Scientist: How does a small protein cover a patch of methionine, leucine and aromatic side chains while also accommodating the charged groups around it? That is the problem posed by our target, a thiamine pyrophosphate enzyme N-terminal TPP-binding domain-containing protein from Pseudomonadota.

The target sequence is: MAALRRKRKGSDLLVRGLEEHGVKDIFSIPGEETLDLLESLRNSRIKFVTTRTEWGGSLMAANYGRLTGRPGVSLATVGPGVLNFSNGAGYALVCGMPLLMIAGQKAIKSRGQAGFQRVDAVAMMKPLTKLAIQITATEMIVPTLREAIRVTQEGKPGPVFLELPEDIAAEKCEEEV

The starting minibinder, 76 residues long, is: RSVRLALESVEDAEILYDFLEPLSEYGLDILVSSSGKVVTVKAKQGEMSDETAQSVKMYSFTHMEELGKPIRELPN

The predicted pose of the binder on its target:
Amino acid sequence: MAALRRKRKGSDLLVRGLEEHGVKDIFSIPGEETLDLLESLRNSRIKFVTTRTEWGGSLMAANYGRLTGRPGVSLATVGPGVLNFSNGAGYALVCGMPLLMIAGQKAIKSRGQAGFQRVDAVAMMKPLTKLAIQITATEMIVPTLREAIRVTQEGKPGPVFLELPEDIAAEKCEEEV
Amino acid sequence: RSVRLALESVEDAEILYDFLEPLSEYGLDILVSSSGKVVTVKAKQGEMSDETAQSVKMYSFTHMEELGKPIRELPN
Repeated sequence: MAALRRKRKGSDLLVRGLEEHGVKDIFSIPGEETLDLLESLRNSRIKFVTTRTEWGGSLMAANYGRLTGRPGVSLATVGPGVLNFSNGAGYALVCGMPLLMIAGQKAIKSRGQAGFQRVDAVAMMKPLTKLAIQITATEMIVPTLREAIRVTQEGKPGPVFLELPEDIAAEKCEEEV
Repeated sequence: RSVRLALESVEDAEILYDFLEPLSEYGLDILVSSSGKVVTVKAKQGEMSDETAQSVKMYSFTHMEELGKPIRELPN
């Protein structure tokens, strides 16, 4: 028998991708929409730096990125938390700082049932970033993360925004890094 | 060129030092004064750029201000 592949959830793929790209620290407020991601981070070598605001987290991450030459990474919950990213995103865009912002989102499956109450975080972040993308399938996680990290550093360094819906984060999948 | 950051207590300076110490892997030295209340950041080689100095200040101030701990930059 060929060796059995270990099943992972989408958030495990994201966290392993961050580790493979040399990410050592993430600045974040924990939230319910990021519970799978927080669990994956707990099982990783990445240090979780708890912050009190998304604004503070994104500012710390942006400056960390400029100081280290690798993208600073910050997390936020969906909704009002996205608005608090905009200050750090604008700062990083103007000053040329490599910043990767990752936010949770309600499940894609439930979009039609409660979509009128959702914040469209990608649309909000697009004018403040070099790239803003929602990850809509687990097989997109690794290649999208690779592109996001590259774009933060390519040319004039700057911010990138990724949205990871909770059902994509929780979905069991084949490991691919 | 260096960035010198004054804290109100030895304990606050230790908090900032621990927060900054990982930057030592990225070409920076982080030093604590004899009083234990001033944290100095400088480049290991050459001169610290204005951009690097600004990021050290913002990184430090944002952290300490979230903790409610006064911090001040000292002139060189």

Colleague: All structures and binding outcomes here are computed, with no experiment behind them. The binder initially uses two helices, the second running from the target's Arg66 and Leu67, past Met60, to a loop bearing Arg52. Each candidate makes changes to the best binder so far, the baseline.

Scientist: Is Ser55→Tyr + Tyr59→Val + Glu66→Arg predicted to outperform the starting design?

Colleague: No, it is predicted to do far worse, with no reliable placement on the target. In the baseline, binder Ser55 hydrogen-bonds to target Asn63 and Arg66, binder Tyr59 lies against target Phe27, Met60, Tyr64 and Leu67, and binder Glu66 bonds to the target's Arg52 loop. All three are disturbed together, so none can be singled out.

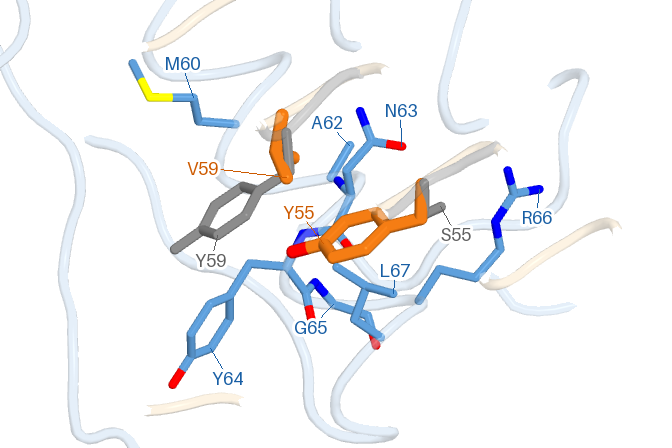
Ser55→Tyr + Tyr59→Val laid onto the earlier pose, with old side chains gray, new ones orange, and target residues including Met60, Asn63 and Leu67 blue. Throughout, dashed lines are the polar contacts of just the one model drawn; the text follows the consensus of the predictions, so the two can differ.

Scientist: Does Tyr26→Val + Ser55→His + Thr62→Asn sacrifice predicted binding strength?

Colleague: Yes, a great deal, and no convincing complex is modelled. Binder Tyr26 normally rests on target Thr68, and binder Thr62 on target Gly56 and Met60. The replacements may lose that packing, while histidine may crowd the serine's site.

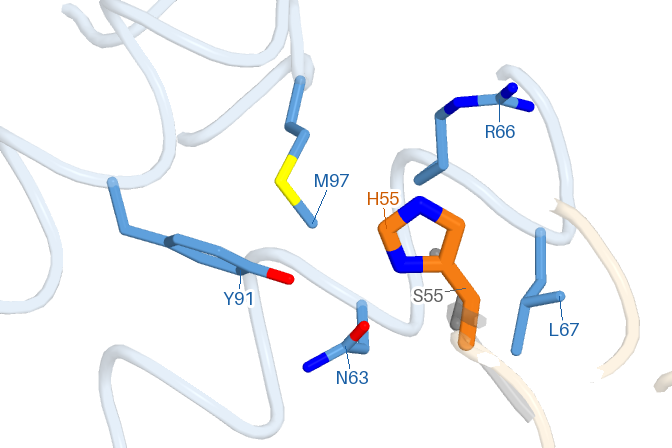
Ser55→His beside target Asn63, Arg66 and Leu67.

Scientist: How would you describe the impact of Thr52→Met + Tyr59→Phe + Glu66→Met + Leu67→Glu?

Colleague: Negligible, by the prediction, so the baseline stays. Binder Phe59 keeps the tyrosine's partners, suggesting the hydroxyl is dispensable. Binder Met66 trades hydrogen bonds for packing against target Thr51 and Met60, binder Met52 reaches target Arg66 and Leu67, and binder Glu67 makes no lasting contact. Gains and losses may cancel.

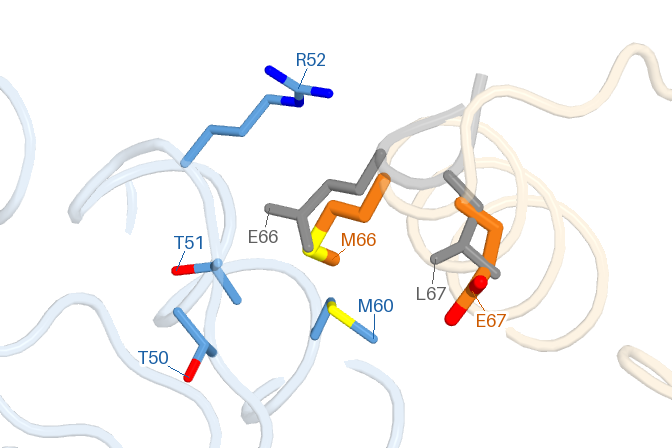
Glu66→Met + Leu67→Glu near target Thr51, Arg52 and Met60, with the old binder laid onto the new pose.

Scientist: Does Leu23→Met + Ser55→Asp + Tyr59→Trp + Leu67→Lys outperform the baseline?

Colleague: No, predicted binding falls sharply, and the binder's position becomes uncertain. Binder Leu23, Ser55 and Tyr59 all meet target Leu67 in the baseline. A charge and a larger ring may fit poorly around that nonpolar side chain.

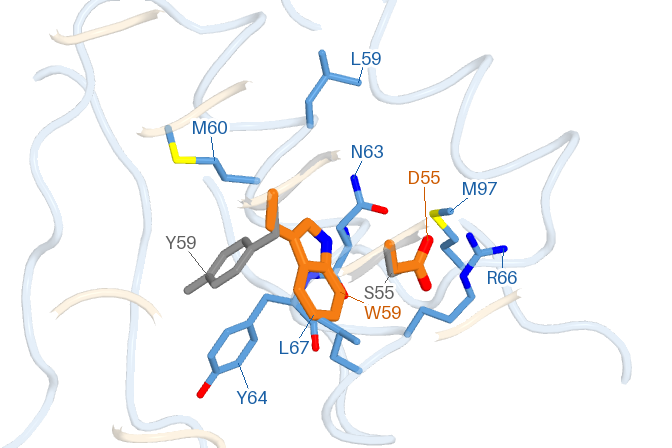
Tyr59→Trp + Ser55→Asp laid onto the earlier pose, near target Met60, Asn63 and Leu67.

Scientist: Does Tyr59→Trp alone sacrifice predicted strength?

Colleague: Yes, the computed loss is large, with no dependable binding arrangement. Tryptophan is still aromatic, so I infer that its fused rings have the wrong size or shape for the surface formed by target Phe27, Met60, Tyr64 and Leu67.

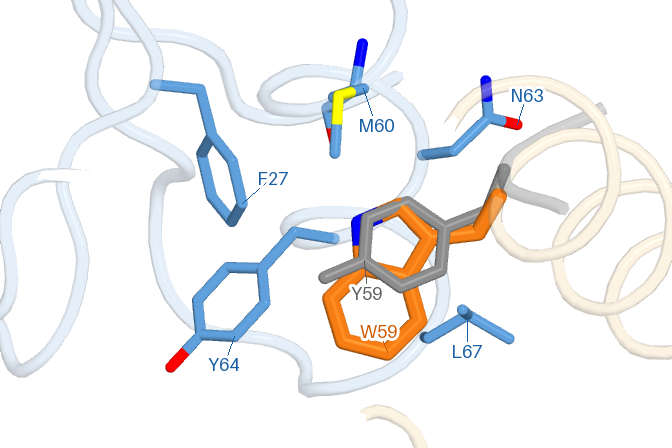
Tyr59→Trp among target Phe27, Met60, Tyr64 and Leu67.

Scientist: What is the impact of Phe19→Ile?

Colleague: Positive, the prediction says, and this becomes the baseline. Binder Phe19 touches target Met60, whereas isoleucine has no stable partner. Binder Glu66 now leans on that methionine but loses a hydrogen bond to the backbone of target Thr53. Removing the ring may let the helices settle differently, though the contacts don't clearly explain the gain.

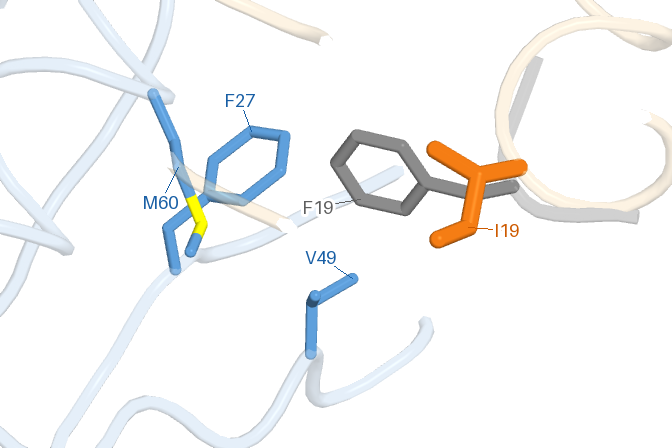
Phe19→Ile near target Phe27, Val49 and Met60.

Scientist: Does Tyr26→His + Leu28→Phe + Val56→Leu outperform that baseline?

Colleague: No, they are expected to perform alike, so these changes are dropped. Binder His26 still meets target Thr68, and binder Leu56 still meets target Leu67. Binder Phe28 covers that leucine more fully than its predecessor, with no evident net benefit.

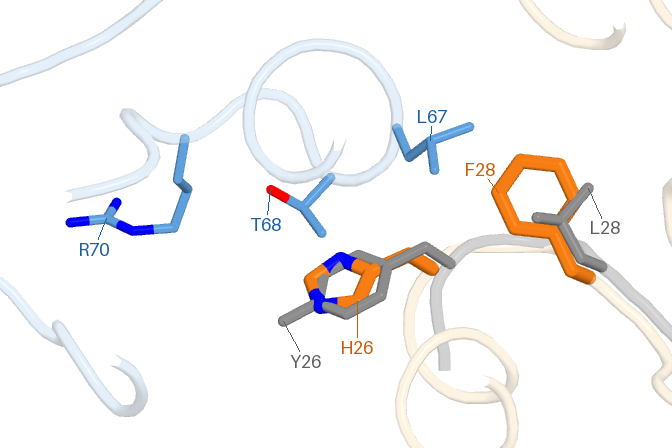
Tyr26→His + Leu28→Phe beside target Leu67, Thr68 and Arg70.

Scientist: Does Glu51→Leu + Gln54→Glu + Pro70→Ser sacrifice modelled strength?

Colleague: No, predicted strength improves, and all three are carried forward. Binder Gln54 only grazes target Arg66, but glutamate forms a salt bridge with it. Binder Leu51 keeps packing against the same arginine, although a backbone hydrogen bond is lost. Arginine offers both a charged tip and a hydrocarbon stem, so this pairing plausibly helps. Binder position 70 has no steady contact either way, and no change is tested separately.

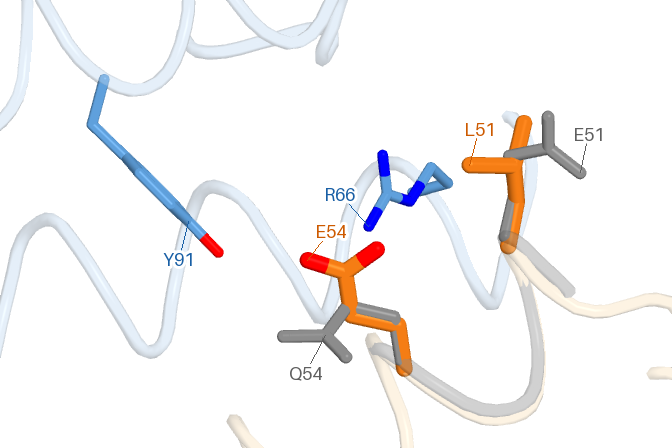
Glu51→Leu + Gln54→Glu near target Arg66 and Tyr91.

Scientist: How would you describe the impact of Leu28→Val + Glu54→Lys + Tyr59→His?

Colleague: Strongly negative, as modelled. Binder Lys54 loses the salt bridge, having the same charge as target Arg66. Binder His59 hydrogen-bonds to the backbone of target Met60 but gives up target Tyr64 and Leu67, and binder Val28 has no regular partner. A new contact between binder His63 and target Phe27 apparently cannot compensate.

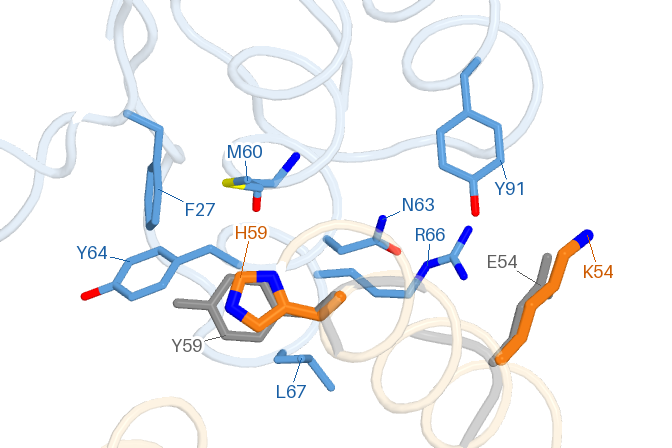
Tyr59→His + Glu54→Lys with target Phe27, Met60, Tyr64 and Arg66.

Scientist: Does Tyr26→Arg outperform the baseline?

Colleague: No, it is predicted to underperform badly. The arginine keeps contact with target Thr68 and adds a hydrogen bond to its backbone. Elsewhere, binder Ser55 gains packing against target Arg66, but binder Glu54 loses its salt bridge there. That distant loss may outweigh the local gain.

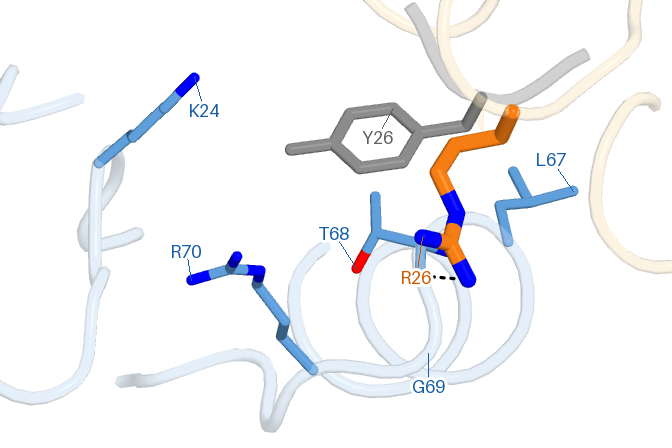
Tyr26→Arg near target Lys24, Thr68 and Arg70.

Scientist: Does Glu25→Leu + Leu28→Met + Leu51→Tyr + Thr62→Glu sacrifice predicted strength?

Colleague: Yes, heavily, and the modelled complex is unreliable. Leucine cannot keep binder Glu25's salt bridge to target Lys24. Binder Glu62 would also bring a charge against target Gly56 and Met60, which cannot balance it. Either could contribute.

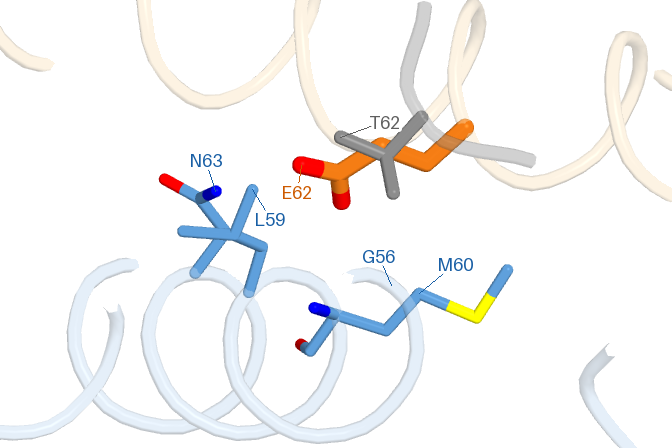
Thr62→Glu beside target Gly56, Leu59 and Met60.

Scientist: What impact does Leu51→Glu + Ser55→Ile + Thr62→Val + Glu66→Tyr have?

Colleague: A very negative one is predicted, with no trustworthy pose. Isoleucine lacks binder Ser55's hydroxyl, and tyrosine lacks the carboxylate that binder Glu66 presents to target Arg52 and Thr53. Since an earlier candidate tolerates methionine at binder position 66, I suspect position 55 more, though this doesn't isolate it.

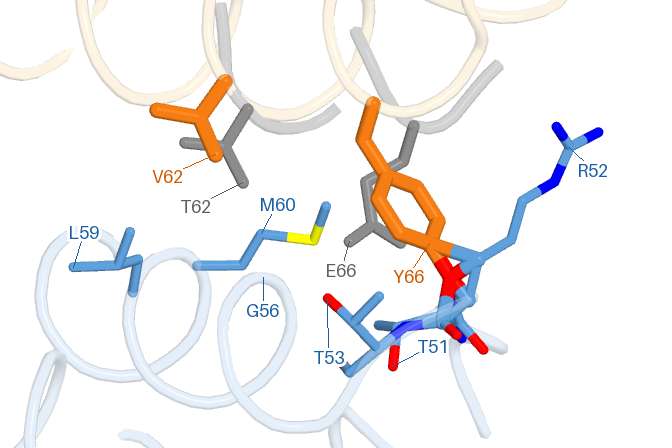
Glu66→Tyr + Thr62→Val near target Arg52, Thr53, Gly56 and Met60.

Scientist: Does Ser55→Gln by itself outperform the baseline?

Colleague: No, expected binding is far worse, and the binder finds no definite position. Glutamine can form hydrogen bonds too, so polarity seems insufficient. Serine probably suits the spot because it is small enough to bond with target Asn63 and Arg66 while letting the helices lie close.

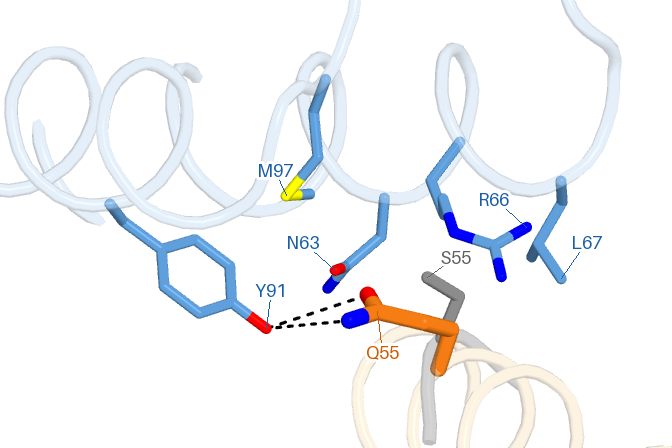
Ser55→Gln among target Asn63, Arg66 and Leu67.

Scientist: Does Ile19→Leu + Tyr26→Arg + Leu28→Ala + His63→Tyr sacrifice computed strength?

Colleague: No, predicted strength improves, making this the baseline. Binder Leu19 reaches target Met60, binder Ala28 sits against target Leu67, and binder Tyr63 touches target Val49 as well as Met60. Binder Arg26 now forms a salt bridge with target Asp25 and lies along target Lys24, Tyr64 and Thr68. In exchange, binder Leu23 and Tyr59 leave target Leu67, and binder Glu25 loses its salt bridge.

Tyr26→Arg fares badly alone, so context matters. Perhaps the smaller alanine lets the arginine settle differently, but the credit belongs to the set.

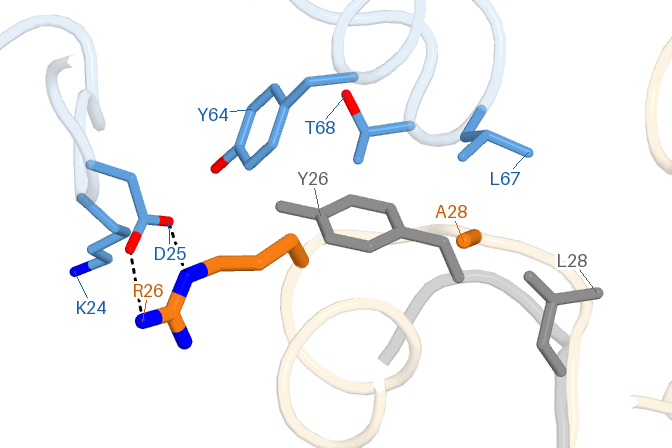
Tyr26→Arg + Leu28→Ala near target Lys24, Asp25, Tyr64 and Leu67, with the old binder laid onto the new pose.

Scientist: How would you describe the impact of the binder's Leu67→Asn?

Colleague: Strongly negative in the prediction. Both side chains merely brush target Arg52, so local contacts don't explain it. Farther away, binder Arg26 loses target Lys24 and Asp25, and binder Leu19 moves from target Met60 to Val49, while binder Pro22 and Leu23 pick up target Tyr64 and Leu67, respectively. The first helix may shift. Polarity alone is a doubtful cause, because an earlier combination tolerates glutamate here.

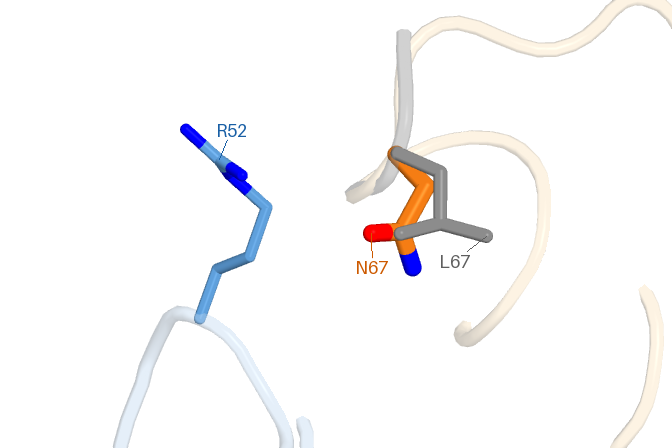
Binder Leu67→Asn beside target Arg52.

Scientist: Does Leu51→Met + Ser55→Ile + Tyr59→Val + Leu67→Glu outperform the baseline?

Colleague: No, it is predicted to fall far short, without a credible docked structure. Binder position 55 grows where space seems scarce, and position 59 loses the ring covering target Phe27, Met60 and Tyr64. Both are plausible causes.

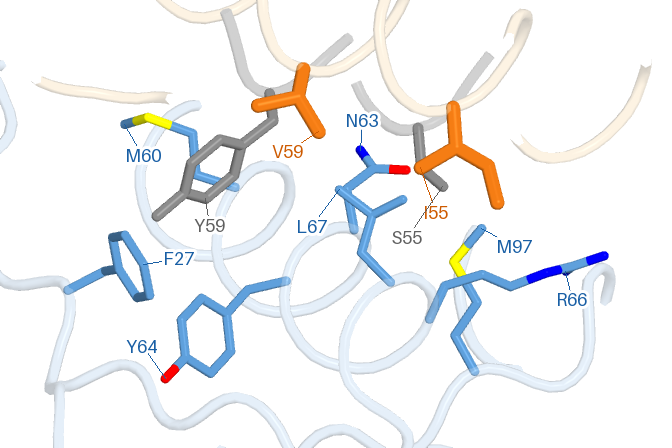
Ser55→Ile + Tyr59→Val with target Phe27, Met60, Asn63 and Tyr64.

Scientist: Does Asp18→Leu + Val56→Ile + Tyr59→Trp sacrifice predicted strength?

Colleague: Yes, the expected loss is large. Binder Ile56 and Trp59 retain their predecessors' partners, and binder position 18 loses only a glancing contact with target Lys47. The contacts explain little, though tryptophan's poor showing alone makes it the suspect. Touching the same residues need not mean fitting them equally well.

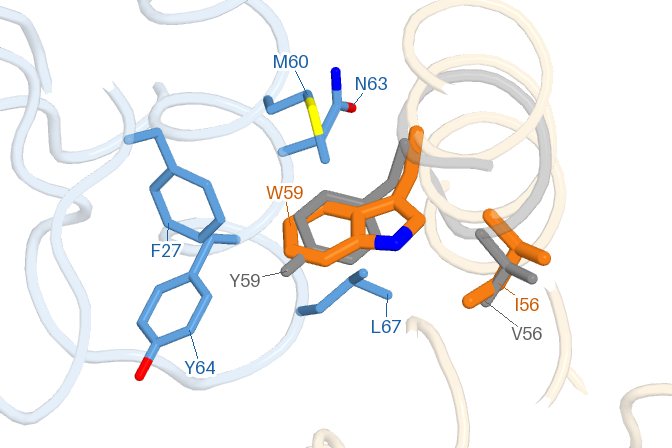
Tyr59→Trp + Val56→Ile near target Phe27, Met60, Tyr64 and Leu67.

Scientist: What is the impact of Leu23→Arg + Gly27→Tyr + Val56→Ala + Tyr63→Glu?

Colleague: Very negative, as computed, with no settled pose. Charges replace binder Leu23, which meets target Tyr64, and binder Tyr63, which covers target Val49 and Met60. Burying them would probably be costly. Alanine also offers target Leu67 less surface, and tyrosine may strain the binder's loop.

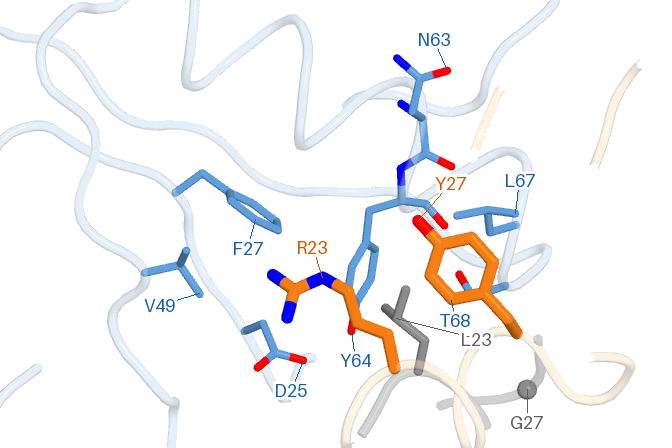
Gly27→Tyr + Leu23→Arg laid onto the earlier pose, near target Tyr64, Leu67 and Thr68.

Scientist: Which design comes out best overall?

Colleague: The one carrying Phe19→Leu + Tyr26→Arg + Leu28→Ala + Glu51→Leu + Gln54→Glu + His63→Tyr + Pro70→Ser. It is predicted to bind far better than the start, with a confidently modelled interface.

Its sequence is: RSVRLALESVEDAEILYDLLEPLSERGADILVSSSGKVVTVKAKQGEMSDLTAESVKMYSFTYMEELGKSIRELPN

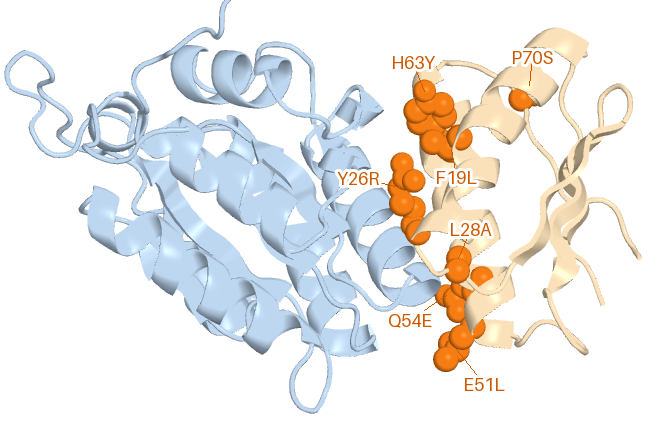
The whole final complex, with the target pale blue, the binder pale orange, and side chains that differ from the start as orange spheres.

Scientist: So what does this target want from a binder?

Colleague: The predictions favor a small serine at binder position 55, bonding to target Asn63 and Arg66, and tyrosine, or possibly phenylalanine, at binder position 59, over target Phe27, Met60 and Tyr64. Around these, binder Leu19, Thr62 and Tyr63 cover target Met60, binder Leu23 meets target Tyr64, and binder Ala28 and Val56 cover target Leu67.

At the edges, they favor binder Glu54 and Leu51 beside target Arg66, and binder Arg26 against target Asp25, though only with its accompanying changes. Binder Glu66 bonds to the target's Arg52 loop but may be replaceable. They argue against larger or charged residues at binder position 55, tryptophan at 59 and asparagine at 67. Less directly, from combined changes, they also disfavor valine or histidine at 59, a positive charge at 54, and charges over the target's nonpolar patch.